The nanobody covered a patch of strands and loops on its target, a Spirochaetota 8-oxo-dGTP diphosphatase, where aromatic and aliphatic side chains lay among several acidic ones. All structures and outcomes described here were computed by a model, and none was measured in an experiment.

Target sequence: MNQSIAGIVYTDGKFLVGRRLPGGQMGGRWEFPGGKVEPGETPEQTIVREFREEFALAAEPGECITTVHFENNAGPVVLYAYRVFLSHDEKVTLSEHTDLAWETIDAVEALDLVNSDRLLIPALRKWCLNEPDC

Starting nanobody: EVQLVESGGGLVQAGGSLRLSCAASGRLLSDLFIGWFRQAPGKERTFVARIIWGAGNTYYADSVKGRFTISRDNAKNTVYLQMNSLKPEDTAIYYCAAWAFTLDFTWKYYWGQGTQVTVSS

Backbone model:
Amino acid sequence: MNQSIAGIVYTDGKFLVGRRLPGGQMGGRWEFPGGKVEPGETPEQTIVREFREEFALAAEPGECITTVHFENNAGPVVLYAYRVFLSHDEKVTLSEHTDLAWETIDAVEALDLVNSDRLLIPALRKWCLNEPDC
Amino acid sequence: EVQLVESGGGLVQAGGSLRLSCAASGRLLSDLFIGWFRQAPGKERTFVARIIWGAGNTYYADSVKGRFTISRDNAKNTVYLQMNSLKPEDTAIYYCAAWAFTLDFTWKYYWGQGTQVTVSS
């Protein structure tokens, strides 16, 4: 079973989303930052690596908010959505996205999301109700 | 928008303990970092410990690991620093700080006024 993570960065009522580079099946669509869990990694280690690689940001993983399942060209995938806290770093740098945005859960749902991340919306909406300013 | 007030400093003998408090007010978002820095006479301000307000995850400078414990009480909007096994080199003004990554992709820091800790030999 392939494993992936979605990093849920949330502040002041809004979620961080990124627009994928063009190309591929989901190119140009929006997603929660994340990536595949590599052999020998935990989901938490994946979060730290992916945020460093994609944004040059230090990330601290929090709780696992939800788990969903989907299929891609390589077969079944389990997707873990983890709360992510951003540590201090010098500057955001984009290497795998054309844009970043902060969006409310309603605005995220209205975006042209990658298919797998749309599966996260019901759980994130419920989770957000327990956060201030949701 | 975040305000911080420290208390609990004082004079203590080496090997003793103190507990510092940081009362926080304003918009305390769940991703806010709150913690402590200290400044010894003639030296620059250095990191001590911090906690993530909502999640409770902690992180410590190497010089204080095992001796200091940071904790929070969300109901009282207060962060505590329990300082055990104090050494003369822990003598400093201790500052409570809070910081977060903002929606405009910059970092914002808030500082208290500081509380003196003096450890005598």

Residues are numbered sequentially along each chain, with no antibody numbering scheme. At the start, the binder's CDR1 reached the target's Thr11, Asp12, Arg83 and C-terminal residues. CDR2 met target Glu60 and Phe85, while CDR3 lay across Trp102 and the stretch from Leu86 to Val92.

## Mutant 1: Tyr109His

Binder Tyr109, in CDR3, only grazed the target's His88. Replacing it with histidine was predicted to be neutral, so the starting sequence remained the working design. His109 lay against target Asp89 and hydrogen-bonded to it, while binder Trp107 moved its hydrogen bond from the backbone of Asp89 to that of His88. An exposed hydrogen bond competes with water, which may explain why the added one brought no benefit.

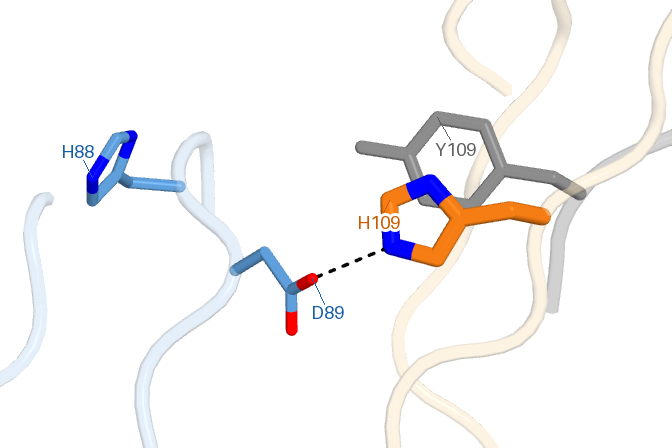
Tyr109His near target His88 and Asp89, with the old side chain in gray, the new one in orange and target residues in blue. Here and below, any dashes link polar atoms that lie close in one sampled model; the text counts only contacts that most of the models share.

## Mutant 2: Phe33Thr + Arg50Thr + Thr102Gln + Leu103Met

In the binder, Phe33 of CDR1 rested on target Leu86 and Ser87, and Arg50 of CDR2 formed a salt bridge with Glu60. In CDR3, Thr102 brushed target Trp102, while Leu103 contacted Lys14 and Trp102 and made a backbone hydrogen bond to the latter. The mutant ranked far worse, and no reliable binding mode emerged. Losing an aromatic ring and a salt bridge could both have mattered, but the mutations' effects could not be separated.

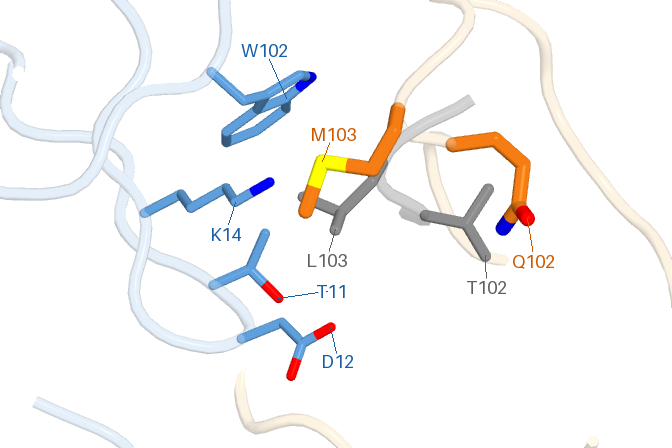
Leu103Met and Thr102Gln beside target Thr11, Asp12, Lys14 and Trp102.

## Mutant 3: Leu103Gly

This mutation removed the binder side chain that lay against target Lys14 and Trp102. The predicted loss was large, and the model could not place the nanobody with confidence. Glycine offers little packing surface and frees the backbone, so it may have loosened the part of CDR3 that hydrogen-bonded to Trp102.

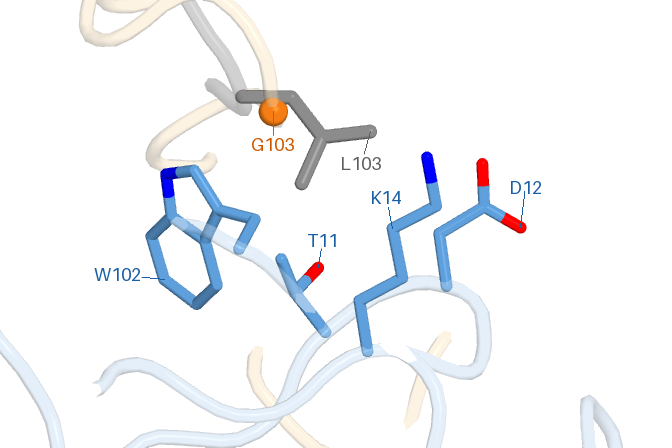
Leu103Gly with target Thr11, Asp12, Lys14 and Trp102.

## Mutant 4: Ala55Met

Binder Ala55, in CDR2, sat against the ring of target Phe85. With methionine there, predicted binding was essentially unchanged, and the working design stayed as it was. Met55 kept the Phe85 contact and extended to Gly62. The position apparently had room for a longer side chain but offered little reward for it.

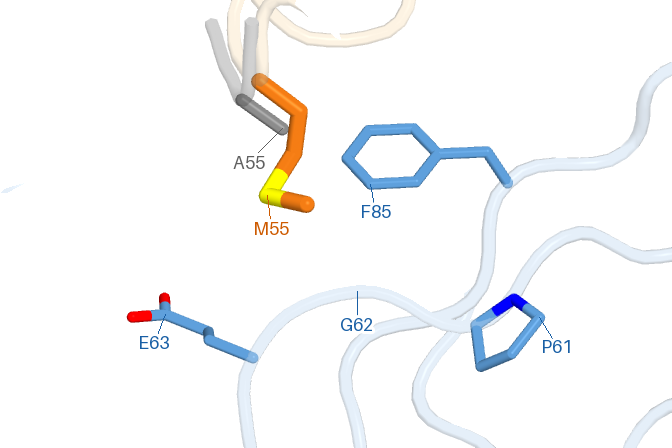
Ala55Met near target Pro61, Gly62, Glu63 and Phe85.

## Mutant 5: Phe33Pro

Here the binder ring that rested on target Leu86 and Ser87 was exchanged for proline. The mutant underperformed badly in silico and had no dependable docked structure. Proline removes both the aromatic surface and the backbone NH, so the cause could have been lost packing, a distorted end of CDR1, or both.

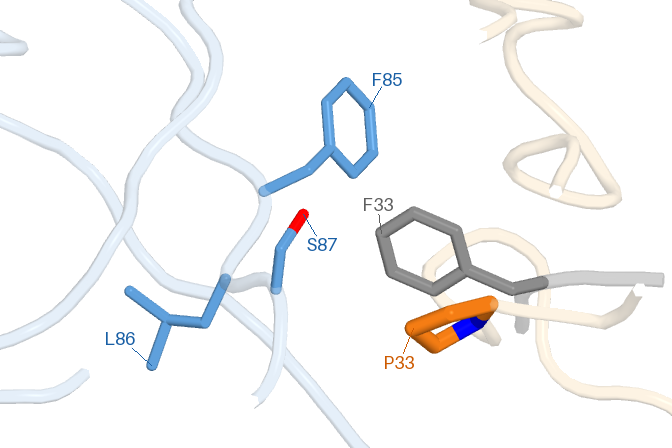
Phe33Pro opposite target Phe85, Leu86 and Ser87.

## Mutant 6: Ser30Phe + Phe101Tyr + Leu103Trp + Phe105Val

Binder Ser30 hydrogen-bonded to target Arg83 and Glu131. Phe101, Leu103 and Phe105 of CDR3 all touched target Trp102, with Phe101 also reaching Leu86 and Val92, and Phe105 reaching Leu16, Val92 and Leu100. The combination was predicted to be strongly deleterious, leaving the complex without a trustworthy model. It removed a hydrogen-bonding hydroxyl from CDR1 and reshaped the hydrophobic cluster at once, so no single mutation could be blamed.

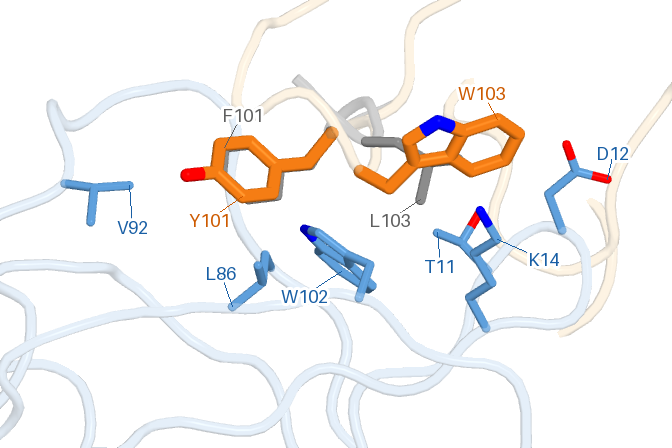
Phe101Tyr and Leu103Trp among target Thr11, Asp12, Lys14, Leu86, Val92 and Trp102.

## Mutant 7: Trp107Phe

Binder Trp107, in CDR3, lay along target Leu86, Ser87 and His88 and hydrogen-bonded to the backbone of Asp89. Phenylalanine gave a predicted gain, and this mutant became the working design. Phe107 kept the packing and extended it to Asp89, although its side chain could not form a hydrogen bond. The smaller ring probably fitted this target loop more comfortably.

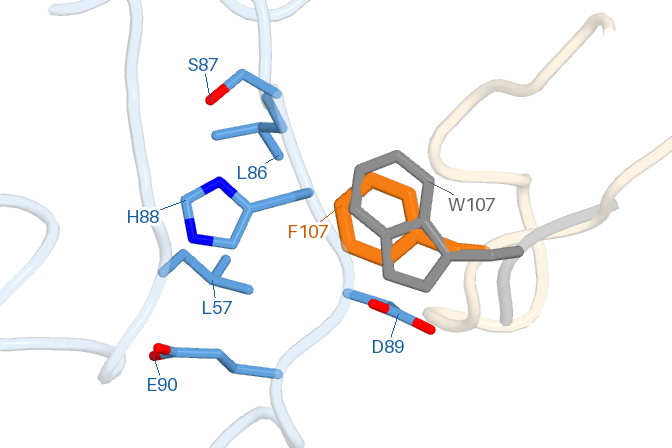
Trp107Phe with target Leu57 and the stretch from Leu86 to Glu90.

## Mutant 8: Leu29Thr + Asp31Asn + Ala55Gly + Leu103Pro

In the working design, binder Leu29 touched target Asp12, and Asp31 hydrogen-bonded to Thr11 and contacted Phe85. Ala55 also met Phe85, and Leu103 engaged Trp102. The mutant ranked about level and was not carried forward.

Thr29 and Gly55 made only faint contact, while Asn31 kept the bond to Thr11. Pro103 touched target Thr11 and Trp102 and preserved the backbone hydrogen bond to Trp102. Leucine was therefore not essential at 103, at least in this combination. Proline may have supplied the packing and backbone restraint that glycine lacked.

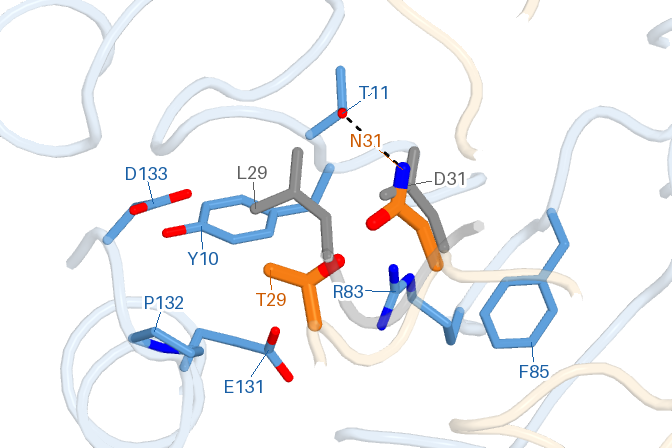
Asp31Asn and Leu29Thr near target Tyr10, Thr11, Arg83, Phe85 and Glu131 to Asp133.

## Mutant 9: Leu29Phe + Ser30Ala + Phe33Tyr + Ile52Leu

Binder Leu29 contacted target Asp12, Ser30 bonded to Arg83 and Glu131, Phe33 spanned Phe85 to Ser87, and Ile52 leaned on Phe85. Predicted binding was much weaker, and the nanobody's placement became uncertain. Alanine could not replace the hydrogen bonds of the Ser30 hydroxyl, which was one plausible cause, though the other mutations might also have disturbed the fit.

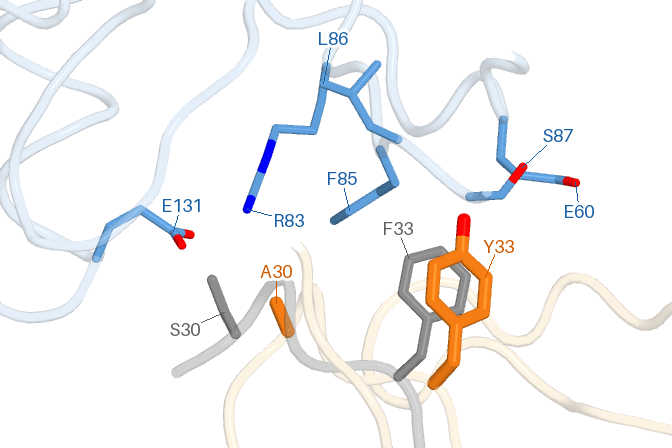
Phe33Tyr and Ser30Ala with target Glu60, Arg83, Phe85 to Ser87 and Glu131.

## Mutant 10: Phe101Leu

Binder Phe101 sat against target Leu86, Val92 and Trp102. The leucine mutant outperformed the working design in silico and replaced it, carrying Phe107 along. Leu101 retained Leu86 and Trp102 but no longer reached Val92. The contacts alone did not explain the gain, although a smaller hydrophobic side chain may have eased crowding.

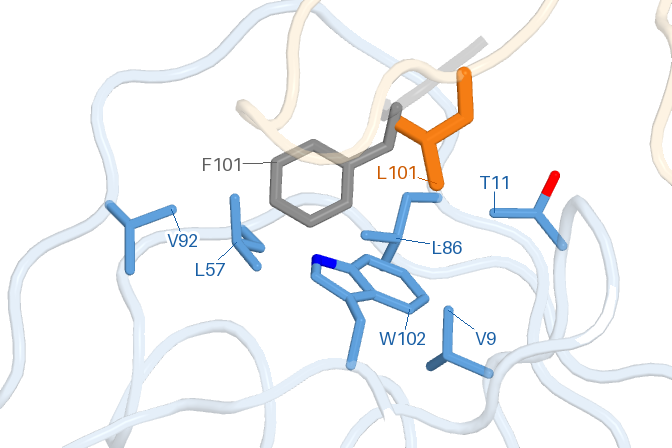
Phe101Leu amid target Val9, Thr11, Leu57, Leu86, Val92 and Trp102.

## Mutant 11: Asp31Gly

Binder Asp31 hydrogen-bonded to target Thr11 and touched Phe85. Removing its side chain made no appreciable difference to the ranking, and the working design was retained. Gly31 merely skimmed target Arg83 and Phe85, while binder Leu101 gained packing and a backbone hydrogen bond with Thr11. The aspartate seemed dispensable, perhaps because CDR3 could engage Thr11 in its place.

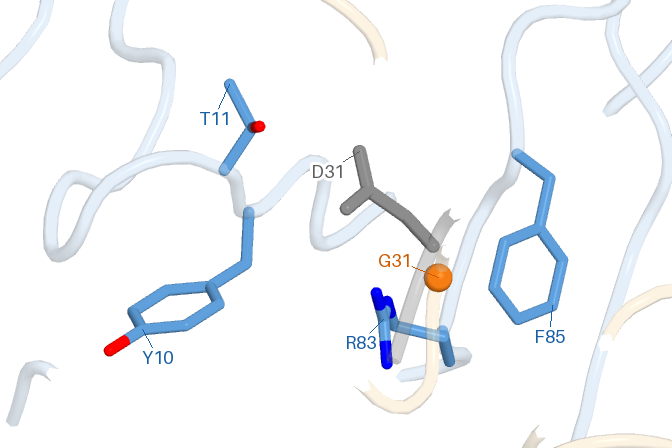
Asp31Gly beside target Tyr10, Thr11, Arg83 and Phe85.

## Mutant 12: Phe33Gly + Asn57Arg + Leu103Gly + Thr106Glu

Binder Phe33 by now only lightly touched target Phe85 to Ser87. Asn57 hydrogen-bonded to Glu60 and the backbone of Pro61, Leu103 held Trp102, and Thr106 grazed Asp89. A large predicted loss followed, with no convincing arrangement of the complex. Leu103Gly had been enough to cause this in the starting design, so the result said little about the other mutations.

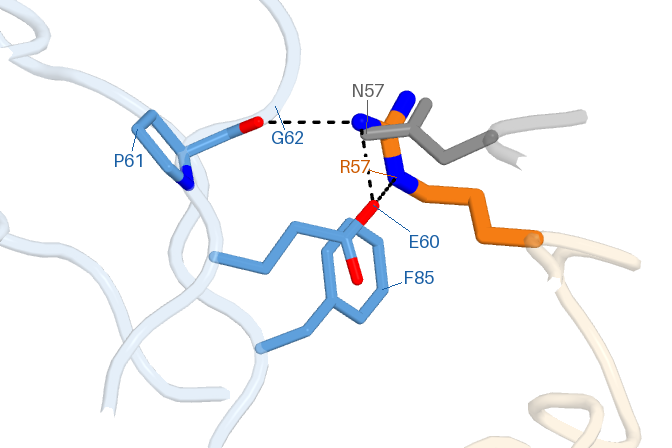
Asn57Arg near target Glu60, Pro61, Gly62 and Phe85.

## Mutant 13: Arg27Lys + Asn57Gln + Phe105Leu + Phe107Ile

Binder Arg27 formed salt bridges with target Asp12 and Asp133, and Asn57 bonded to Glu60 and Pro61. Phe105 nestled among target Leu16, Leu57, Leu86, Val92, Leu100 and Trp102, while Phe107 lay along Ser87 to Asp89. The mutant ranked worse and was set aside.

Gln57 kept its hydrogen bonds, but Lys27 bridged only to Asp12. Leu105 lost Leu57, Leu86 and Leu100, and Ile107 lacked the backbone hydrogen bond to Asp89. These conservative changes thinned the interface in several places, and poorer filling around position 105 plausibly contributed.

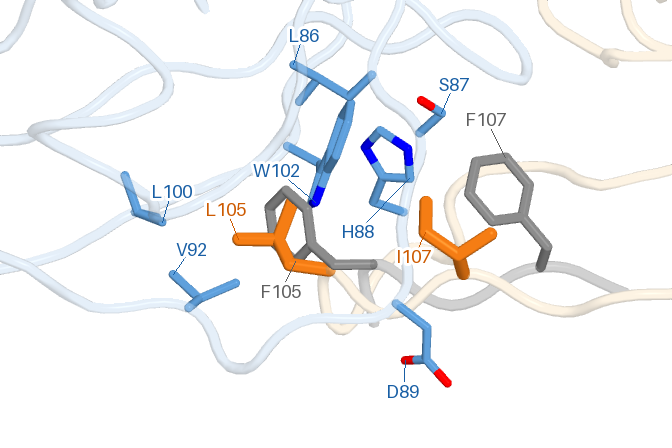
Phe105Leu and Phe107Ile with target Leu86 to Asp89, Val92, Leu100 and Trp102.

## Mutant 14: Phe107Asp

Binder Phe107 covered target Ser87, His88 and Asp89, and its backbone hydrogen-bonded to Asp89. Aspartate was predicted to be highly deleterious. Asp107 bonded to the backbone of His88 but packed only against Ser87, and binder Phe105 lost Leu86. Trading a broad ring for a negative charge near the target's Asp89 and Glu90 probably cost packing and introduced repulsion.

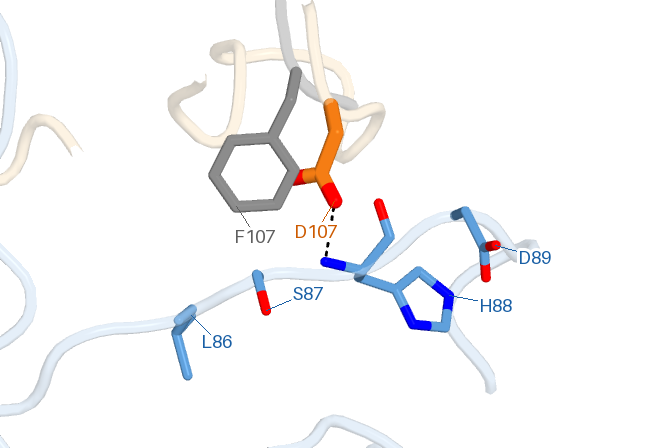
Phe107Asp against target Leu86, Ser87, His88 and Asp89.

## Mutant 15: Arg27Tyr + Leu29Pro + Asp31Ser + Gly54Arg

Binder Arg27 paired with target Asp12 and Asp133, Leu29 touched Asp12 and Pro132, and Asp31 bonded to Thr11. Gly54, in CDR2, had no persistent target contact. Together the mutations were predicted to be beneficial, and the mutant became the working design.

Tyr27 packed against target Pro132 and Asp133 and hydrogen-bonded to both the side chain and backbone of Asp133. Pro29 made little contact, Ser31 kept the bond to Thr11, and Arg54 formed a new salt bridge with Glu131. Binder Ser30 also gained packing with Tyr10 and Pro132 and a backbone bond to Arg83. Closer engagement of the target's acidic C-terminal region was a likely reason, though no mutation could be credited alone.

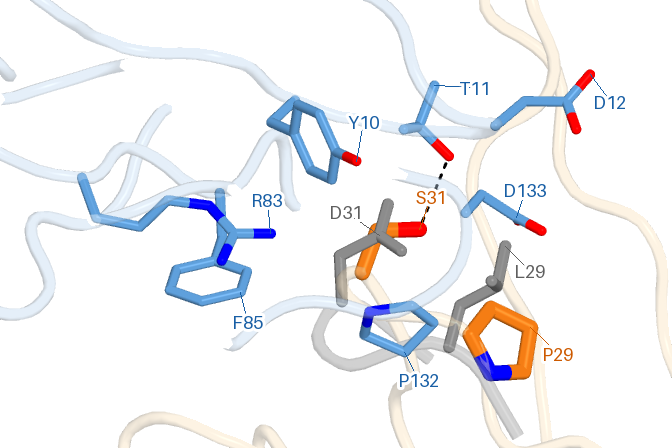
Asp31Ser and Leu29Pro near target Tyr10 to Asp12, Arg83, Phe85, Pro132 and Asp133.

## The final design and what the predictions favored

Mutant 15 was the best design overall, carrying Arg27Tyr + Leu29Pro + Asp31Ser + Gly54Arg + Phe101Leu + Trp107Phe. It ranked far better than the start, and its interface was predicted with confidence.

Final nanobody: EVQLVESGGGLVQAGGSLRLSCAASGYLPSSLFIGWFRQAPGKERTFVARIIWRAGNTYYADSVKGRFTISRDNAKNTVYLQMNSLKPEDTAIYYCAAWALTLDFTFKYYWGQGTQVTVSS

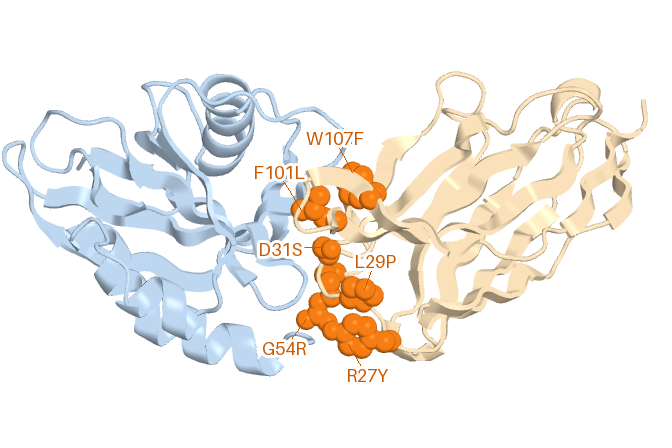
The final complex, with the target in pale blue, the binder in pale orange and side chains that differ from the start as orange spheres.

The predictions favored a hydrophobic CDR3 of well-matched size. Binder Leu101, Leu103 and Phe105 gathered around target Trp102, and Phe107 covered Ser87 to Asp89. Single mutations supported leucine over phenylalanine at 101 and phenylalanine over tryptophan at 107, whereas Phe105 was only ever changed in combinations, which ranked worse.

Around this core, the best design offered polar partners to a largely acidic rim. Binder Arg50 and Asn57 met target Glu60, Arg54 met Glu131, Ser30 met Arg83 and Glu131, and Tyr27 met Asp133. Binder Ile52 lay against Phe85, while positions 31, 55 and 109 tolerated the substitutions tried. The clearest things to avoid were glycine at 103, aspartate at 107 and proline at 33, where every mutant lacking the phenylalanine ranked far worse.